Biochemist: Which surface does this minibinder cover on its target, a DUF3848 domain-containing protein from Bacillota?

Target: MTNDELNTALYEKMFAEQETYRAWLLSQPSEEILNHTYEYTVREDILLSMEYNDLPDAQAKALLKSPTPLADIFKDWEHKETGYMEDIWQTVADRAKSEVQKQKKKEDKER

Starting binder: MKTLKELKMEVMKKFGYEEARKVHPYGPKLRRLIVEDKRLLEEGKEKEAREFVKKELRELLEEARKEEGSNSIVAKFLEEVLEKVEEES

This is the structural model for those sequences.
Amino acid sequence: MTNDELNTALYEKMFAEQETYRAWLLSQPSEEILNHTYEYTVREDILLSMEYNDLPDAQAKALLKSPTPLADIFKDWEHKETGYMEDIWQTVADRAKSEVQKQKKKEDKER
Amino acid sequence: MKTLKELKMEVMKKFGYEEARKVHPYGPKLRRLIVEDKRLLEEGKEKEAREFVKKELRELLEEARKEEGSNSIVAKFLEEVLEKVEEES
């Protein structure tokens, strides 16, 4: 198999895995769906990353051996120290700072 | 000459990740088009690559309009990709 064929097979396997997960979620009560929105979104981003990146043959073959490569990758992501919550807080702080500066400009104009 | 992958990436950036996720049902079909486009371009068959991509995208767009509606995000996304491909033809 060519590298493109291997990565396409992997992508299609991961896509089918996500379709199964989506069907399961849609069969659940609404609150249960909400409890899994983070995982669902990250899985979609993993799939999106596969649209723009290819793995070397050995790595693609290794992932193809798993019955659930998408879930496996999500578990790795979940345990990764990403700084995600630090970035979230910084975004909050940056917006608050911007709003303070907007208010100061408005007050200066109204003087 | 930009590849289909590059043109799709440009449209994705314009729409944003949240909107681009709505194209999800068409992911496998688009992947196969991107691979074939790459193959033809690597063989120096630029005209053939463009005609192949235009034909296949028009068929996908028709399918999306039928399944999702002409005003759906999916249809609009595919329209933008097709327009970019046509501009480079």

Structural biologist: It covers two helical stretches, Asp4 to Phe15 and Thr41 to Glu51, and the loop bearing Tyr52 and Asp54. The structures and binding changes here are all computed predictions, not measurements.

Biochemist: What does Met12Asp do in the binder's first helix, where methionine rests against the target's Tyr52?

Structural biologist: Predicted binding is essentially unchanged, so the starting design stays. Aspartate hydrogen-bonds to Tyr52 but sits near the target's negative Glu51, and the effects may cancel.

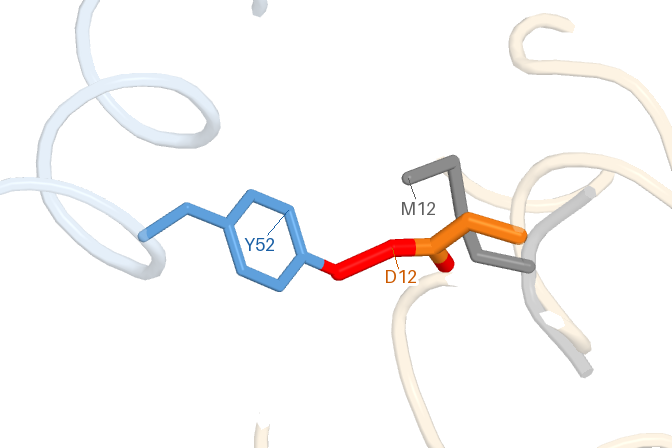
Met12Asp beside target Tyr52, with the old side chain gray, the new one orange and the target blue. Here and below, any dashes link polar atoms that lie close in one sampled model; the text goes by what most predictions agree on, which may be fewer bonds.

Biochemist: And Glu87Lys with Ser89Asp, at the binder's C-terminal end, where neither residue keeps contact with the target?

Structural biologist: The pair scores level with the start and is dropped. The replacements make no lasting contact either, which probably explains it.

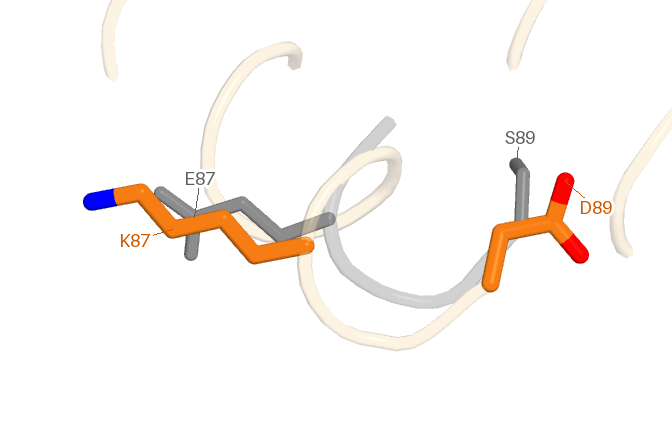
Glu87Lys and Ser89Asp, with no target residue near enough to show.

Biochemist: Tyr17Lys and Glu19Ala change the second helix. Tyrosine touches the target's Leu48, while the glutamate has no stable partner there.

Structural biologist: The modelled interface improves, and both mutations carry forward. Lys17 forms a salt bridge with target Asp45, and binder Lys5 gains one with Asp54. A more positive binder may suit this acidic surface, but neither mutation can take sole credit.

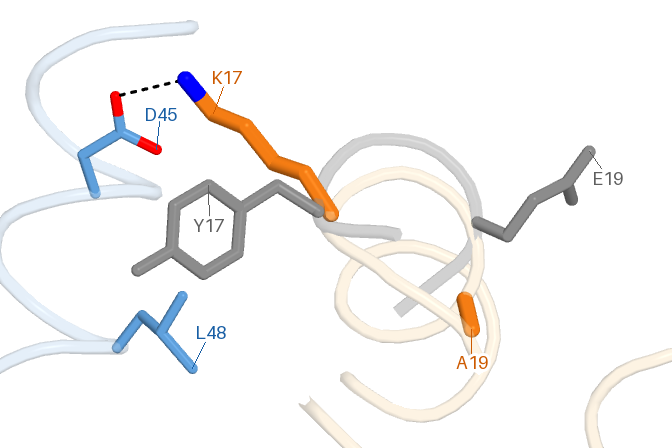
Tyr17Lys and Glu19Ala, with target Asp45 and Leu48.

Biochemist: What about Lys17Arg with Arg31Glu? Lys17 pairs with target Asp45; Arg31 lies against the target's Asn7, Thr8 and Tyr11, hydrogen-bonds to Thr8 and pairs with Asp54.

Structural biologist: Predicted binding is sharply reduced. The binder cannot be placed reliably, so new contacts are unknown. Charge reversal near Asp54 is a plausible cause, though not isolated.

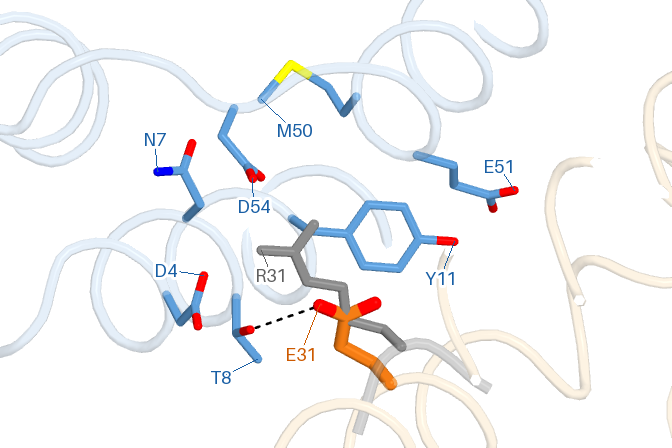
Arg31Glu among target residues including Asn7, Thr8, Tyr11 and Asp54.

Biochemist: Next come Lys17His, at that same Asp45 bridge, and Pro28Lys, where the second helix meets the target's Tyr11 and Phe15.

Structural biologist: This scores below the best design so far. His17 hydrogen-bonds to Asp45, while Lys28 lies against target Glu12 and Phe15 and leaves Tyr11. Losing either the bridge or proline's compact fit could be responsible.

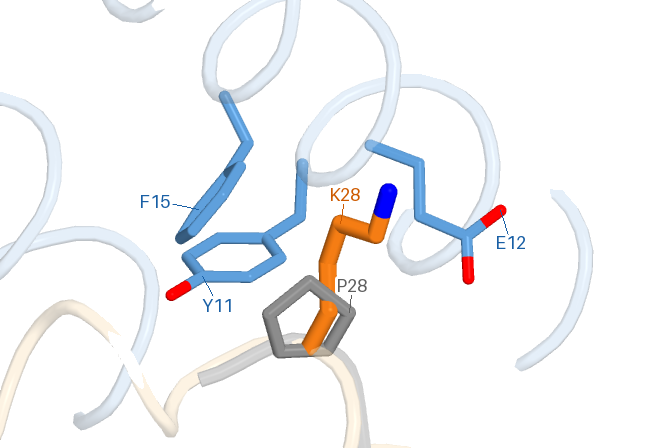
Pro28Lys with target Tyr11, Glu12 and Phe15.

Biochemist: How do Met9Val and His24Asp fare? Met9 touches target Tyr52; His24, in the second helix, contacts the target's Phe15 and hydrogen-bonds to its Glu19 and Glu44.

Structural biologist: The modelled interface deteriorates badly, leaving no trustworthy arrangement. Those glutamates would probably repel aspartate, and valine may be too short to reach Tyr52.

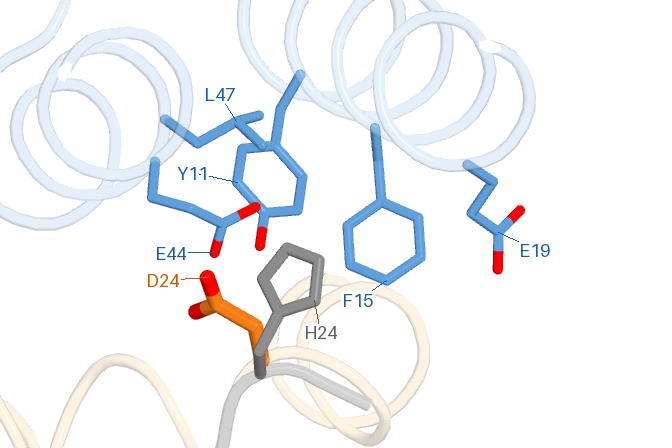
His24Asp near target residues including Phe15, Glu19 and Glu44.

Biochemist: Further along that helix, Val35 and Lys38 both touch target Asp4, the lysine through a salt bridge. What of Val35Asn with Lys38Arg?

Structural biologist: The pair is predicted to weaken binding. Arginine keeps the charge, so shape or valine's lost packing may matter, but the placement is too uncertain to tell.

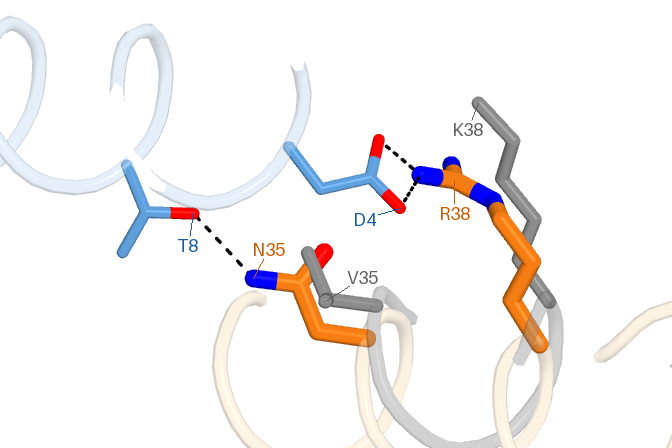
Val35Asn and Lys38Arg with target Asp4 and Thr8.

Biochemist: Lys8Val alone replaces a first-helix lysine that pairs with target Glu51. What follows?

Structural biologist: It scores far below the best design so far, with no dependable binding geometry. A short, branched side chain presumably cannot replace lysine's reach and charge.

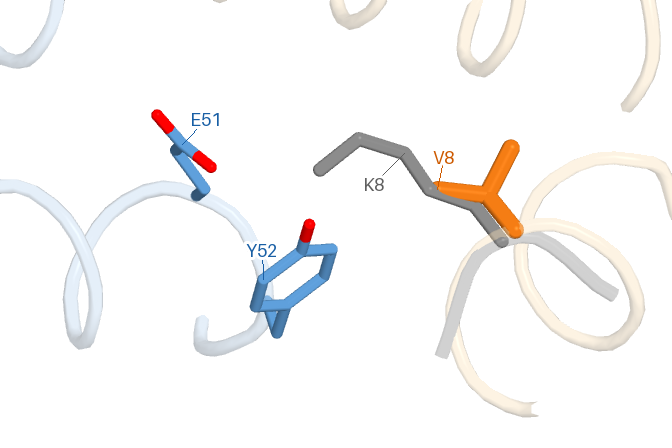
Lys8Val beside target Glu51 and Tyr52.

Biochemist: And Lys5Glu, one turn earlier? That lysine lies on target Tyr52, hydrogen-bonds to its backbone and pairs with Asp54.

Structural biologist: Predicted binding is greatly reduced. No reliable contacts emerge, but attraction to Asp54 probably becomes repulsion.

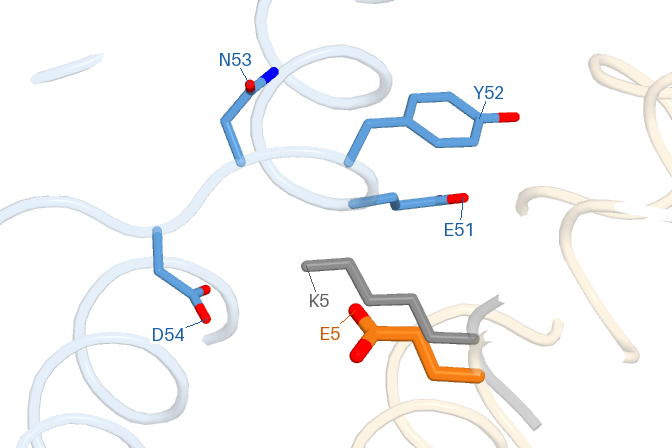
Lys5Glu with target Glu51, Tyr52, Asn53 and Asp54.

Biochemist: Met12Asp returns, now with His24Phe. Methionine still touches target Tyr52, and histidine the target's Phe15, Glu19 and Glu44.

Structural biologist: Predicted binding is improved, and both are kept. Phe24 nestles against target Phe15, Leu47 and Leu48, Asp12 hydrogen-bonds to Tyr52, and binder Arg21 gains a bridge to Glu44. Since Met12Asp alone is neutral in the starting design, filling this hydrophobic patch is the likelier cause.

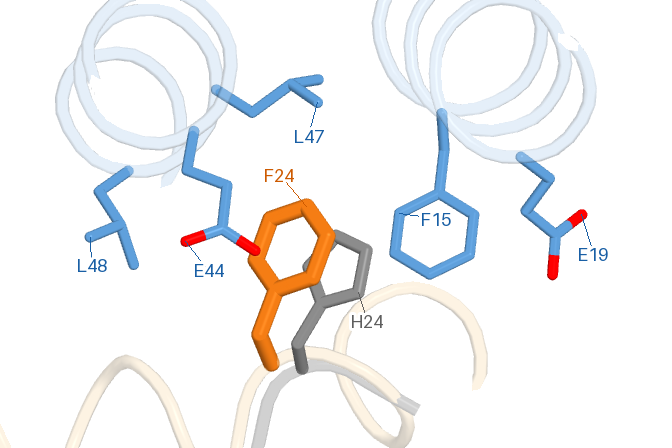
His24Phe with target Phe15, Glu19, Glu44, Leu47 and Leu48.

Biochemist: What happens when Lys17Tyr puts tyrosine back in place of the lysine paired with target Asp45?

Structural biologist: It scores above the best design so far and replaces it. Tyrosine both lies against Asp45 and hydrogen-bonds to it, which may be worth more than charge. The earlier gain could therefore owe something to Glu19Ala, or depend on different neighbours.

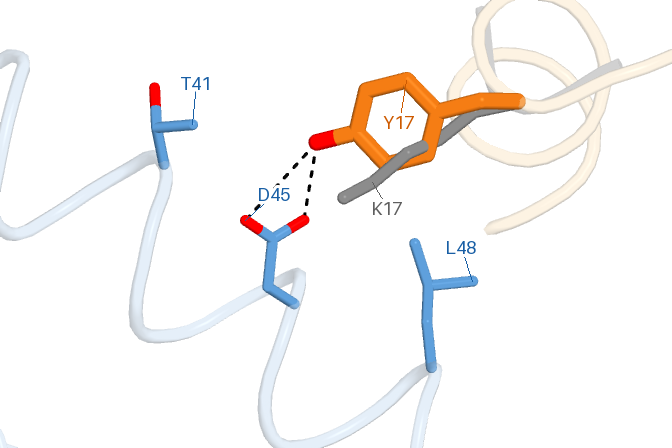
Lys17Tyr with target Thr41, Asp45 and Leu48.

Biochemist: And if Tyr17Arg replaces that ring on Asp45?

Structural biologist: The modelled interface deteriorates, so tyrosine stays. Arginine makes a salt bridge to Asp45, while binder Met9 loses its backbone hydrogen bond to target Tyr52. Again, charge seems an incomplete substitute for tyrosine.

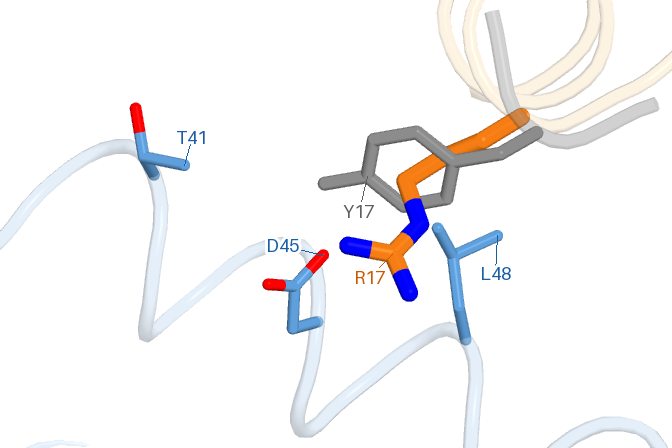
Tyr17Arg with target Thr41, Asp45 and Leu48.

Biochemist: Another second-helix trial combines Gly27Ala and Arg32Asn. Glycine just grazes target Tyr11, and arginine pairs with target Glu12.

Structural biologist: Together they are predicted to weaken binding substantially. Ala27 still only brushes Tyr11, and Asn32 hydrogen-bonds to Glu12. Binder Lys5 also loses its Asp54 bridge, and Arg31 its packing against Asn7. The lost charge may matter, or the added methyl may shift the helix.

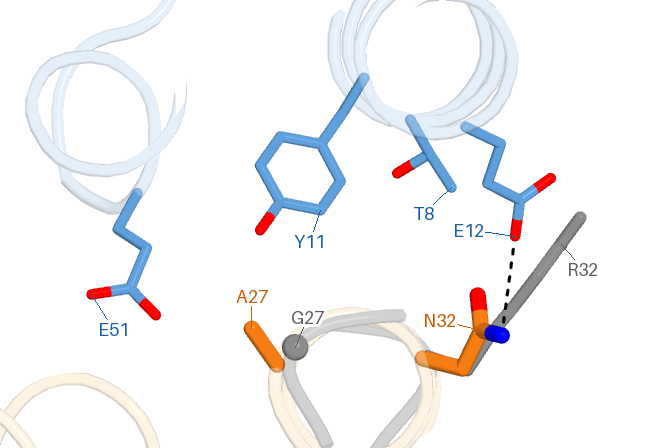
Gly27Ala and Arg32Asn with target Thr8, Tyr11, Glu12 and Glu51.

Biochemist: What about Phe24Leu with Lys38His? Phe24 now touches the target's Phe15, Glu44, Leu47 and Leu48, and Lys38 pairs with its Asp4.

Structural biologist: They are predicted to strengthen binding, and both carry forward. Leu24 keeps the same partners, His38 hydrogen-bonds to Asp4, and binder Tyr17 now reaches Leu48. Leucine may fit the patch more comfortably, though the two contributions cannot be separated.

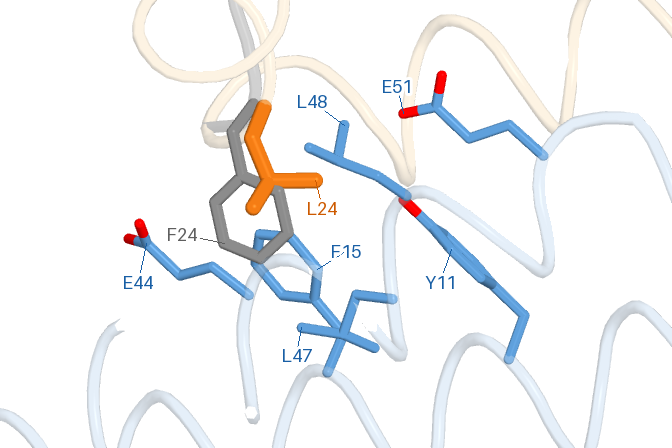
Phe24Leu among target residues including Phe15, Glu44, Leu47 and Leu48.

Biochemist: How about Lys5Trp with Pro28Met? Lys5 engages the target's Tyr52 and Asp54, and Pro28 its Tyr11 and Phe15.

Structural biologist: That variant scores far below the best design so far. Trp5 hydrogen-bonds to the backbone of target Glu51, and Met28 adds Glu12 to proline's partners. But the lysine's bridge disappears, as do hydrogen bonds from binder Lys8, Met9 and Asp12 to Tyr52. Extra bulk at either site may unseat the first helix.

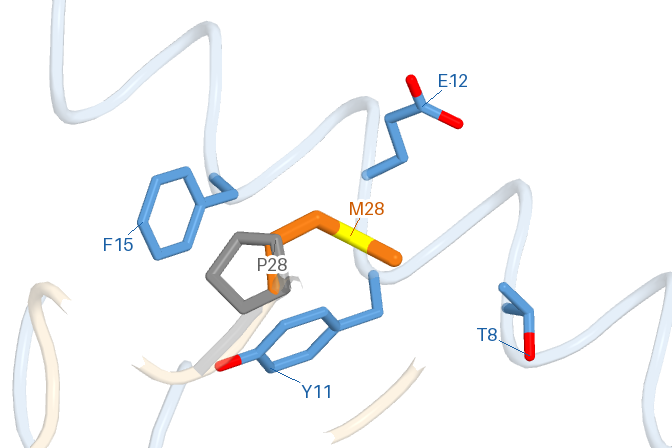
Pro28Met with target Thr8, Tyr11, Glu12 and Phe15.

Biochemist: And Lys8Leu with Arg32Lys? Lys8 pairs with target Glu51 and hydrogen-bonds to Tyr52, while Arg32 pairs with target Glu12.

Structural biologist: Predicted binding is reduced. Lys32 preserves its bridge, but Leu8 merely rests on Tyr52, and binder Met9 and Asp12 lose their hydrogen bonds to that tyrosine. Despite new contacts elsewhere, this lost polar network seems the likelier cause.

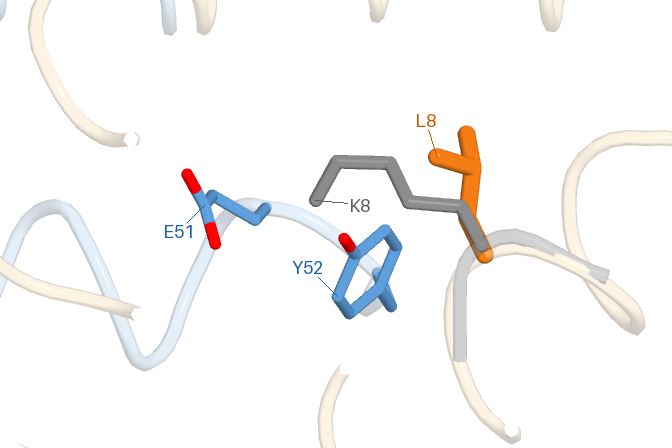
Lys8Leu beside target Glu51 and Tyr52.

Biochemist: What do Asp12Asn and Tyr17Phe do? Asp12 hydrogen-bonds to target Tyr52 near Glu51; Tyr17 hydrogen-bonds to target Asp45 and touches Leu48.

Structural biologist: The modelled interface deteriorates markedly. Asn12 keeps the Tyr52 contacts, but Phe17 has no lasting partner, binder Leu24 leaves Phe15, and Met9 loses its backbone bond to Tyr52. Tyrosine's hydroxyl may anchor its ring, although Asp12Asn could share the blame.

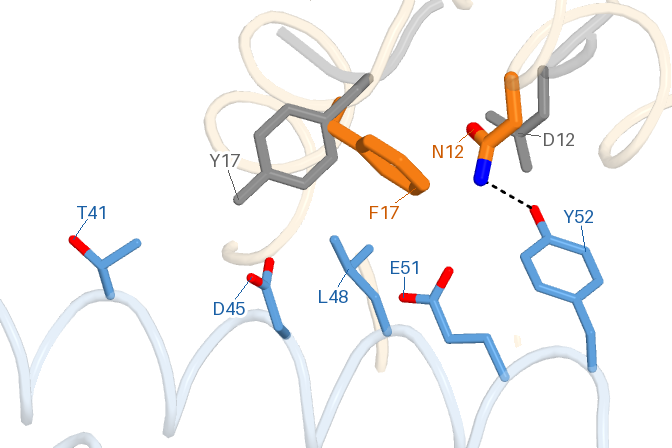
Asp12Asn and Tyr17Phe with target Thr41, Asp45, Leu48, Glu51 and Tyr52.

Biochemist: Which design comes out best overall?

Structural biologist: The one carrying Met12Asp, Glu19Ala, His24Leu and Lys38His, with Tyr17 as at the start. It scores far above the starting design, and its interface is predicted with confidence.

Its sequence: MKTLKELKMEVDKKFGYEAARKVLPYGPKLRRLIVEDHRLLEEGKEKEAREFVKKELRELLEEARKEEGSNSIVAKFLEEVLEKVEEES

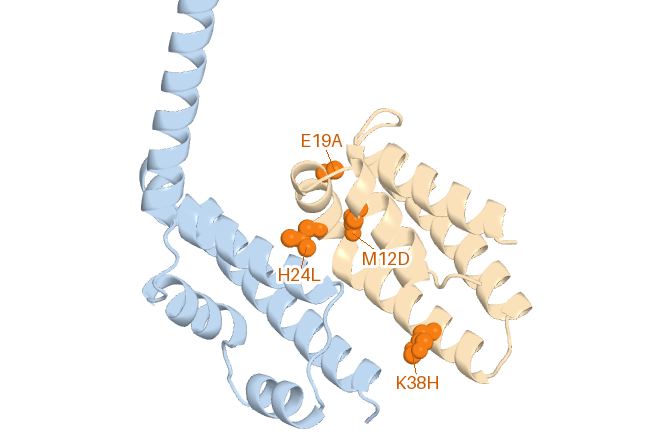
The final complex, with the target pale blue, the binder pale orange and side chains that differ from the start as orange spheres.

Biochemist: So what does this target want from a binder?

Structural biologist: The predictions favor positive side chains facing its acids: binder Lys5 and Arg31 at Asp54, Lys8 at Glu51, Arg21 at Glu44 and Asp45, and Arg32 at Glu12. The two lysines have the clearest support, from single mutations. They also favor hydrogen bonds from the first helix to target Tyr52, and a tyrosine at binder position 17 for Asp45.

The target's patch of Phe15, Leu47 and Leu48 appears to prefer a hydrophobic residue at position 24, leucine in the best design. That design also keeps compact Pro28 against target Tyr11 and Phe15, with Val35 and His38 at Asp4.

The predictions argue against an acid at binder position 5 and a hydrophobic replacement at 8. Less certainly, because the mutations come in pairs, they disfavor acids at 24 and 31, bulky replacements at 5 and 28, and losing the charge at 32 or the hydroxyl at 17.